Side-chain changes in a minibinder for endoribonuclease YbeY

Target, endoribonuclease YbeY from Bacillota: MQLLISNEQNEVEMTDETKELLRRALEEVLREEGFSPEFIEAAEVSMVLVDDTRMAELNKMYRGIDGTTDVLSFPMLEGEEDPEADELFSEFLLGDIVVSVPRAREQAREGGHSLEKEMAFLAVHSMLHLLGYDHERSGEEEALMREKEESVMARLEAGGRG

Starting binder: METPLEKAIKKAERLQDVARQLKDLDKVRRLFEEIMEIIAENIDSGTEEEKKKYIITAKRSDRRYQAFLFHRQLLARI

The two are predicted to dock like this:
Amino acid sequence: MQLLISNEQNEVEMTDETKELLRRALEEVLREEGFSPEFIEAAEVSMVLVDDTRMAELNKMYRGIDGTTDVLSFPMLEGEEDPEADELFSEFLLGDIVVSVPRAREQAREGGHSLEKEMAFLAVHSMLHLLGYDHERSGEEEALMREKEESVMARLEAGGRG
Amino acid sequence: METPLEKAIKKAERLQDVARQLKDLDKVRRLFEEIMEIIAENIDSGTEEEKKKYIITAKRSDRRYQAFLFHRQLLARI
Repeated sequence: MQLLISNEQNEVEMTDETKELLRRALEEVLREEGFSPEFIEAAEVSMVLVDDTRMAELNKMYRGIDGTTDVLSFPMLEGEEDPEADELFSEFLLGDIVVSVPRAREQAREGGHSLEKEMAFLAVHSMLHLLGYDHERSGEEEALMREKEESVMARLEAGGRG
Repeated sequence: METPLEKAIKKAERLQDVARQLKDLDKVRRLFEEIMEIIAENIDSGTEEEKKKYIITAKRSDRRYQAFLFHRQLLARI
């Protein structure tokens, strides 16, 4: 998988280790959702890191909601079009993820864990939304998403030692 | 010698690379327009296999161009 990160905020510098953790988080969601190794390798996701001012603007613009939020997801899902495209092109854009770093930092502090772990969780959550899951649809889908999020996060912690 | 189809595919790959950088609207637009022009000029004279590949290339290029325009809106100040 290729992860493009556009850092549009000043509070946190993105290390290579953090970028790799985020890339691995997104890959693990795809793996647990049953995508082939070939598709996962060809997948591309764009991530934009913003502050709360910019997030509030985007939240209003695209969701019609006042105020900030932690993430926004914008699916593209190129890999579902024409199988023959795999013969011509080596990458498929899945969509865009926008993360408010100040919101993530606050949530990490409240949850008693690192910013990097919180960002990995938000990446996992957002990827499930890119794939069409919506925890607001029902309590059953909310529980399913939580289950998938927990499974992925557990794997990331175990894989980080390997 | 590069065929028109090979040229269109190569430019479509280049479009993806340039669009990923998110900084050069004019270059991304020019690449997209060049790809579509090559396809428009050559698709009718292609073999059935070539026509299929032109269609795939056109669809991919259009999706990447639209994704690029959207991504620029997310960044606001580029």

All structures and outcomes here are computed predictions, and none has been measured.

1. Q: The starting binder is the first working design. Its Arg64, on helix 3, forms a salt bridge with target Glu44. How would you rate R64K for predicted binding? A: Very harmful, most likely. The variant cannot be placed reliably on the target. Lysine keeps the charge, so arginine's longer reach and broad hydrogen-bonding tip probably matter too.

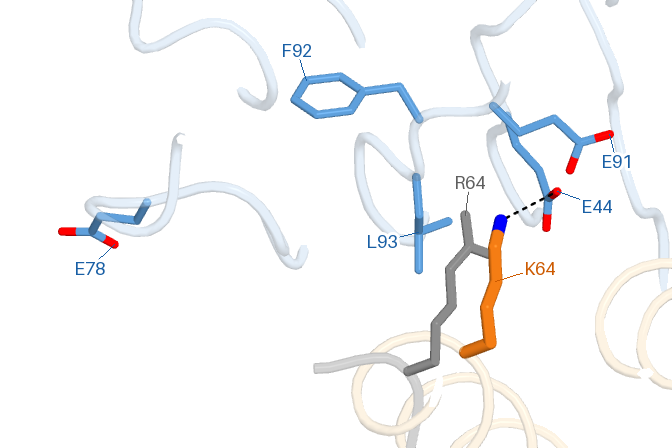
R64K near target Glu44, Glu78 and Glu91, with the old side chain gray, the new one orange and target residues blue. Only one of the repeated predictions is pictured each time, with dashes for its possible hydrogen bonds; the discussion ignores those that don't recur across predictions.

2. Q: Binder Arg20, on helix 1, contacts target Gln2 and Leu4 and pairs with Glu44 and Glu91. Binder Leu74, on helix 3, rests against target Leu58, Asp96 and Val98. If you tried R20E with L74W, what would you anticipate? A: A steep predicted decline, with no dependable binding mode. Glutamate may repel the target's acids and tryptophan may crowd the leucine site, but their effects cannot be separated.

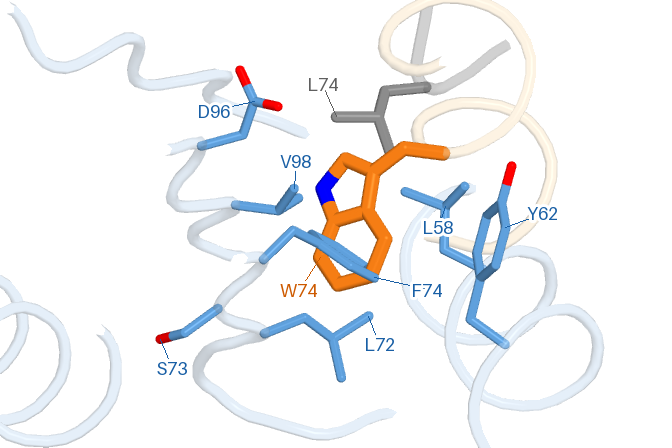
L74W overlaid on the earlier design's pose, near target Leu58, Phe74 and Val98.

3. Q: On binder helix 3, Ile56 lies against target Asp82, Glu84, Ala85 and Leu88, while binder His71 hydrogen-bonds to target Ser46 and Asp96. Is the variant with I56Y and H71N predicted to bind more tightly than the working design? A: No, far less tightly. Its placement is uncertain. Tyrosine could be too bulky, or asparagine too short to reach histidine's partners.

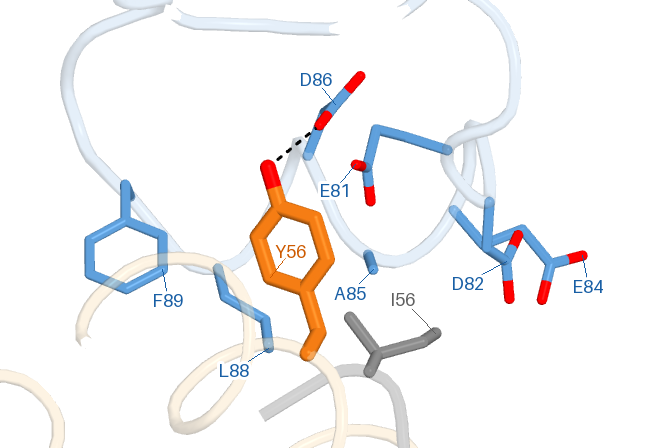
I56Y beside target Asp82, Glu84, Ala85 and Leu88.

4. Q: Along binder helix 3, Lys52 pairs with target Glu84, Phe70 meets target Tyr62 and Phe74, and Leu74 sits against target Leu58 and Val98. Could K52Q, F70A and L74V cost the binder some grip? A: Yes, the predicted grip loosens greatly, and no clear docking emerges. Shrinking neighboring hydrophobic side chains plausibly leaves the target's surface poorly covered, though the lost charge may contribute.

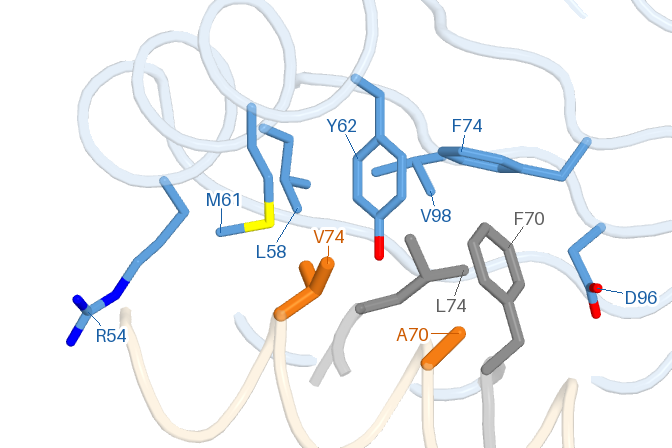
L74V and F70A with target Leu58, Tyr62, Phe74 and Val98.

5. Q: Binder Leu22, in a loop, grazes target Ser6. Binder Arg64 pairs with target Glu44, and binder Phe70 meets the rings of target Tyr62 and Phe74. How would you rate L22K, R64K and F70Y together? A: Very harmful to predicted binding. The complex is too uncertain to read. R64K was damaging alone and could account for this, so little follows about the other changes.

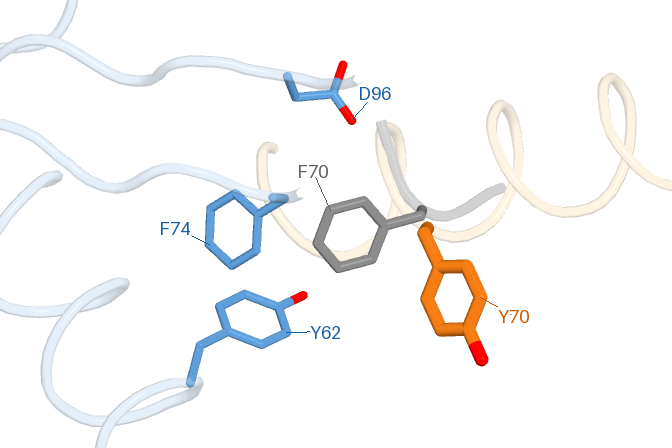
F70Y overlaid on the earlier design's pose, near target Tyr62, Phe74 and Asp96.

6. Q: Binder Arg20 pairs with target Glu44 and Glu91. On binder helix 3, Arg63 hydrogen-bonds to the backbone of target Met76, and Leu74 covers target Leu58 and Val98. What would you anticipate from R20Q, R63E and L74R? A: A large decline in predicted binding, with no trustworthy arrangement. Likely costs include losing positive charge near target acids and pushing a charge into a mostly hydrophobic site.

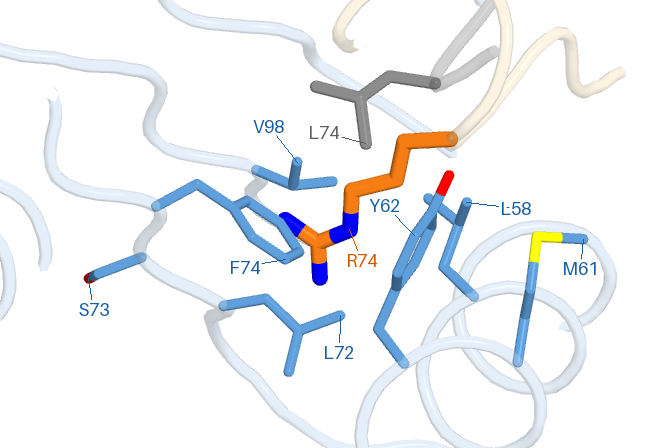
L74R overlaid on the earlier design's pose, among target Leu58, Tyr62, Phe74 and Val98.

7. Q: Binder Gln16, on helix 1, only brushes target Glu91, while binder Lys53, on helix 3, leans on target Leu88. Is the variant with Q16Y and K53Q expected to bind more tightly than the working design? A: No, less tightly. Its position on the target is unresolved, and the modest original contacts do not reveal which change is responsible.

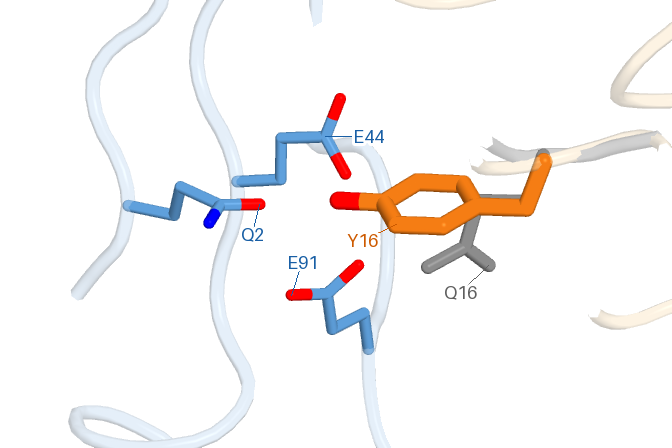
Q16Y overlaid on the earlier design's pose, near target Gln2, Glu44 and Glu91.

8. Q: Binder Glu13, on helix 1, touches target Phe89, and binder Phe70 and Leu74 cover the patch around target Leu58, Tyr62 and Phe74. Could E13Q, F70I and L74F weaken the binder's hold? A: Yes, the modelled hold loosens sharply, leaving no reliable contacts to inspect. Binder positions 70 and 74 remain hydrophobic, which suggests that shape matters, although E13Q cannot be excluded.

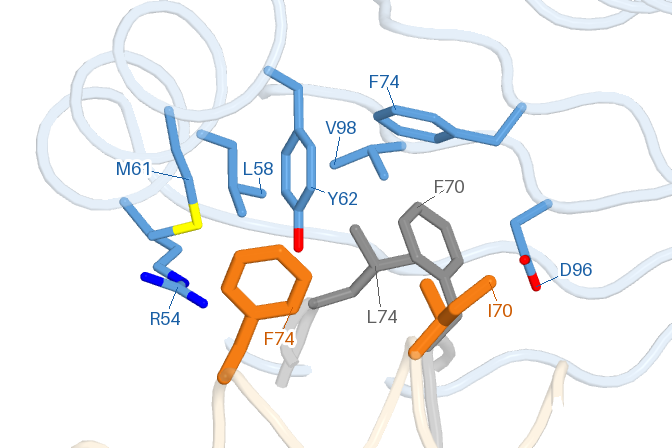
L74F and F70I overlaid on the earlier design's pose, near target Leu58, Tyr62 and Phe74.

9. Q: Binder Phe70 lies against target Tyr62 and Phe74. How would you rate F70I alone? A: Harmful to predicted binding, most likely. No convincing bound structure results. A flat aromatic ring probably fits these target rings better than the shorter, branched isoleucine does.

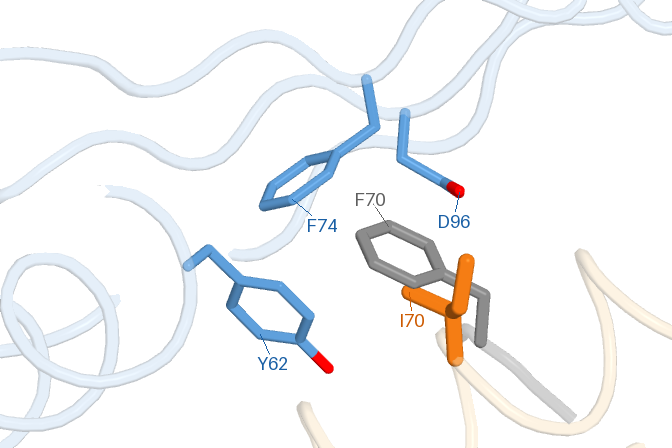
F70I beside target Tyr62, Phe74 and Asp96.

10. Q: Binder Arg64 makes its salt bridge with target Glu44. If you tried R64M, what would you anticipate for binding? A: A severe predicted decline, with the binder's placement in doubt. Methionine is long but cannot form a salt bridge. Since lysine also fares badly, the site appears to need both arginine's charge and its geometry.

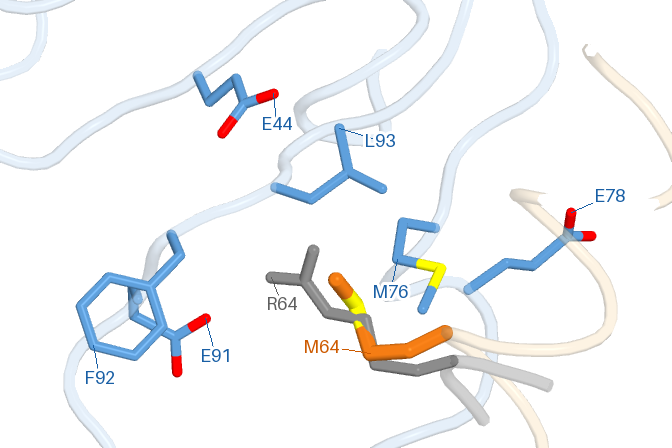
R64M near target Glu44, Glu78, Glu91 and Leu93.

11. Q: Binder Arg60, on helix 3, rests on target Phe89 and Phe92 and hydrogen-bonds to the backbone of target Glu91, which binder Gln16 skims. Binder Phe70 meets target Tyr62 and Phe74. Do Q16S, R60A and F70S give tighter predicted binding than the working design? A: No, much weaker. No well-defined complex is obtained. Each change shortens a side chain, and losing the ring at binder position 70 is a plausible cause, though it is not isolated here.

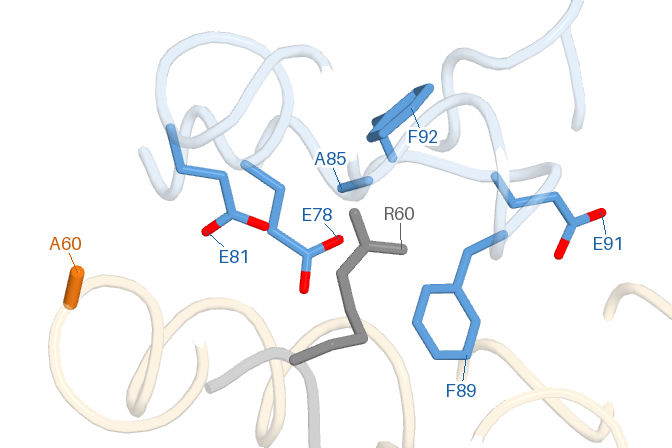
R60A overlaid on the earlier design's pose, near target Phe89, Glu91 and Phe92.

12. Q: Binder Leu22 makes only glancing contact with target Ser6. Could L22G cost the binder some grip? A: No, the predicted grip tightens, and this variant becomes the working design. Gly22 has no lasting target contact, but binder Arg64 now also lies against target Glu78. A more flexible loop might let the binder settle differently, though the contacts do not establish why it improves.

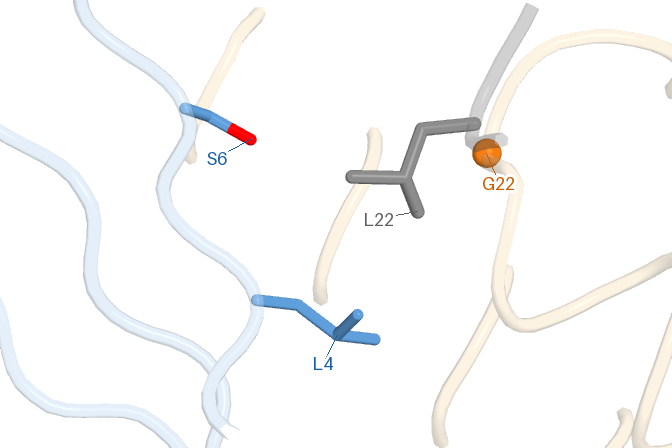
L22G near target Leu4 and Ser6.

13. Q: On binder helix 1, Ala12 touches target Phe89, and Gln16 lightly brushes target Phe89 and Glu91. How would you rate A12Y with Q16R? A: Beneficial to predicted binding, and both are carried forward. Binder Tyr12 contacts both target residues and hydrogen-bonds to Glu91. That glutamate gains salt bridges with binder Arg16, Arg60 and Arg64, loses its bridge with binder Arg20, and is no longer close to the like charge of binder Asp17. Target Phe89 trades binder Glu13 for Ile56. Better packing and charge pairing around this target loop probably help, but neither change can take sole credit.

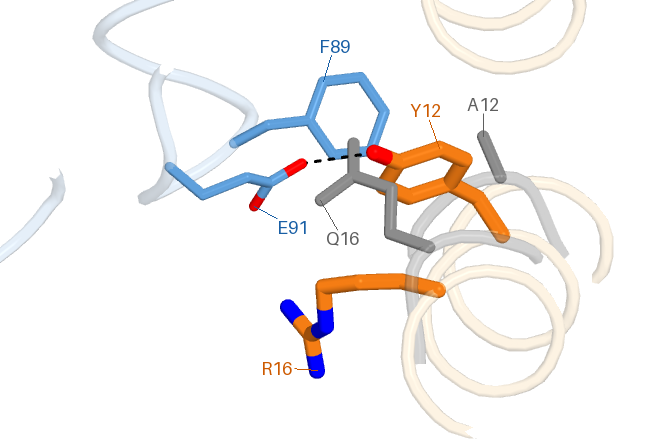
A12Y and Q16R beside target Phe89 and Glu91.

14. Q: Binder Arg64 now pairs with target Glu44 and Glu91 and touches Leu93. Binder Leu74 nestles among target Val48, Leu58, Phe74, Asp96 and Val98, its backbone hydrogen-bonded to target Arg54. What would you anticipate from R64L with L74P? A: A large predicted decline, with no credible docking. Leucine cannot keep the salt bridges, and proline probably distorts the end of helix 3. Either could be enough.

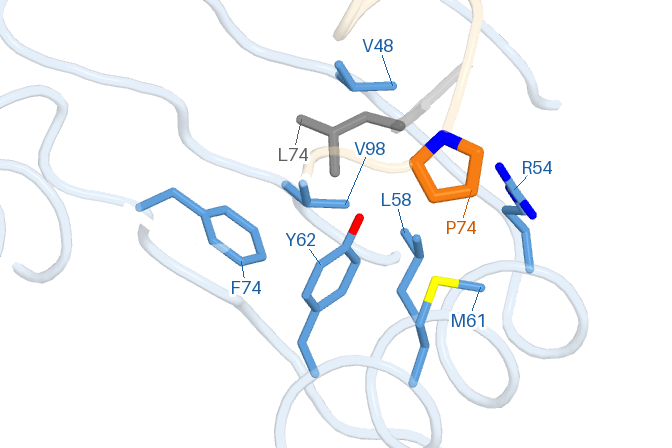
L74P among target Val48, Arg54, Leu58, Phe74 and Val98.

15. Q: Binder Arg60 touches target Phe89 and bonds to both the backbone and charged side chain of target Glu91. Binder Gln73, on helix 3, hydrogen-bonds to target Tyr62 and, through its backbone, to target Arg54, which binder loop residue Ala76 grazes. Are R60H, Q73R and A76G predicted to make binding tighter than in the working design? A: Yes, tighter, and all are kept. Binder His60 retains target Phe89, Arg73 retains the backbone bond, and Gly76 still grazes target Arg54. The old bonds to target Glu91 and Tyr62 disappear, as does that between binder His71 and target Asp96. These losses do not explain the gain.

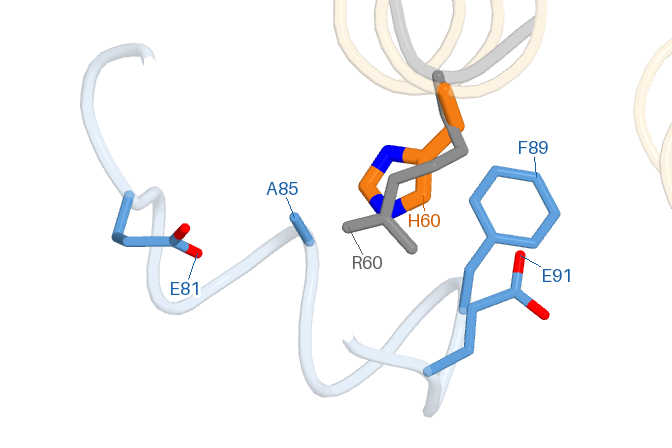
R60H near target Glu81, Ala85, Phe89 and Glu91.

16. Q: Binder Tyr12 lies against target Phe89 and hydrogen-bonds to target Glu91, while binder loop residue Lys23 has no regular partner. Could Y12A with K23R loosen the grip? A: No, the predicted grip stays about as before, and the working design is unchanged. Ala12 still touches target Phe89, and Arg23 finds no steady contact. Binder His60 now touches and hydrogen-bonds to target Glu91, perhaps compensating for the missing tyrosine.

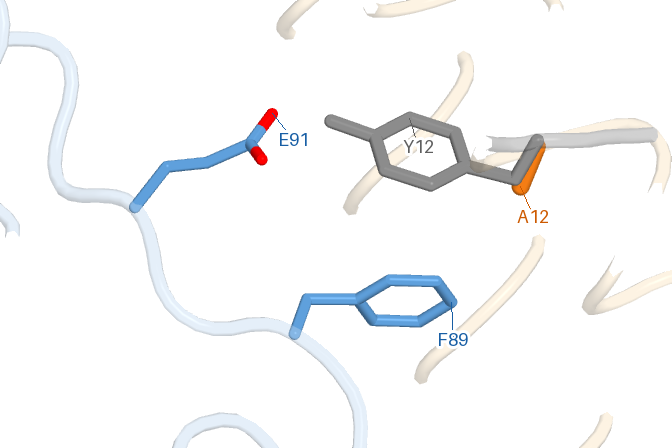
Y12A beside target Phe89 and Glu91.

17. Q: Binder Tyr12 contacts target Phe89 and Glu91; binder Ile56 contacts target Asp82, Glu84, Ala85, Leu88 and Phe89; and binder Phe70 contacts target Tyr62, Phe74 and Asp96. How would you rate Y12A, I56S and F70L? A: Harmful to predicted binding. Ala12 keeps only target Phe89, Ser56 scarcely reaches the target loop, and Leu70 keeps the target rings but loses Asp96. Binder His60 gains a hydrogen bond to target Glu91, and binder Arg63 a salt bridge with target Glu81. Since Y12A was tolerated in the previous variant, poorer packing at binder position 56 or 70 is the likelier cause.

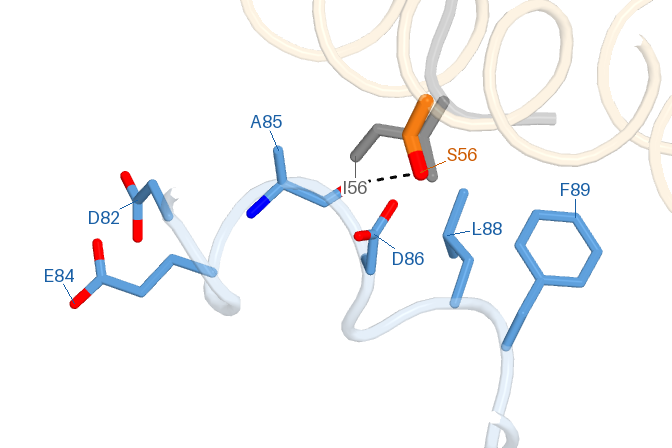
I56S near target Asp86, Leu88 and Phe89.

18. Q: Binder Leu75, on helix 3, rests against target Glu8 and Val48. If you tried L75D, what would you anticipate? A: A sharp decline in predicted binding. Asp75 gains a hydrogen bond to target Ser6, but loses target Val48 and sits close to the negative charge of target Glu8. Repulsion and lost hydrophobic contact probably outweigh the new bond.

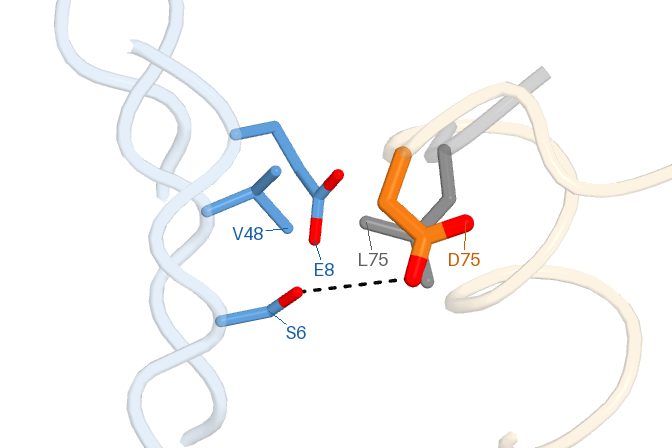
L75D with target Ser6, Glu8 and Val48.

19. Q: Binder Tyr12 contacts target Phe89 and hydrogen-bonds to target Glu91, while binder Gly22 has no stable partner. Is the variant with Y12F and G22F predicted to bind more tightly than the working design? A: Yes, more tightly, and both changes are kept. Phe12 preserves the packing without the hydrogen bond, and Phe22 reaches target Leu4 and Ser46. Binder His60 and His71 gain hydrogen bonds to target Glu91 and Asp96, respectively, while binder Arg16 loses its salt bridge and Arg20 some packing. The ring at binder position 22 may help by covering strand surface that leucine missed, but its contribution is not isolated.

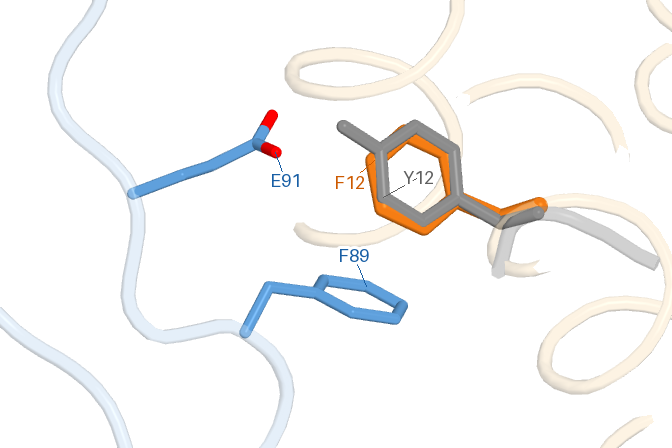
Y12F beside target Phe89 and Glu91.

Variant 19 is the best overall and ranks far above the start in predicted binding. It differs from the start by A12F, Q16R, L22F, R60H, Q73R and A76G.

Final binder: METPLEKAIKKFERLRDVARQFKDLDKVRRLFEEIMEIIAENIDSGTEEEKKKYIITAKHSDRRYQAFLFHRRLLGRI

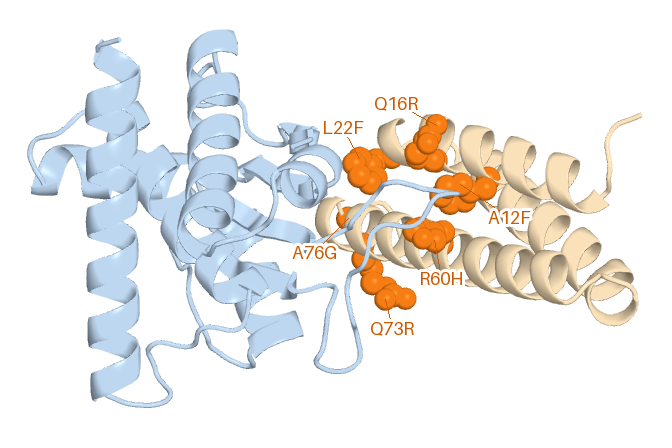
The whole final complex, with the target pale blue, the binder pale orange and side chains that differ from the start as orange spheres.

Against this target, the predictions favor arginine at binder position 64, facing target Glu44 and Glu91; phenylalanine at 70, against target Tyr62 and Phe74; and a hydrophobic residue such as leucine at 75, beside target Val48. Single changes support each of these. Combined changes suggest, less directly, keeping binder Leu74 against target Leu58 and Val98, binder His71 bonded to target Ser46 and Asp96, binder Ile56 on target Leu88 and Phe89, and binder Arg20 paired with target Glu44.

Binder positions 12, 22 and 60 allow more variety. The top prediction puts phenylalanine at 12 and histidine at 60 against target Phe89 and Glu91, with phenylalanine at 22 over target Leu4. The predictions argue against acids facing the target's glutamates and against trimming the hydrophobic side chains of binder helix 3. They also disfavor swaps that keep the general chemistry but alter the shape at key binder positions, such as lysine at 64 or isoleucine at 70.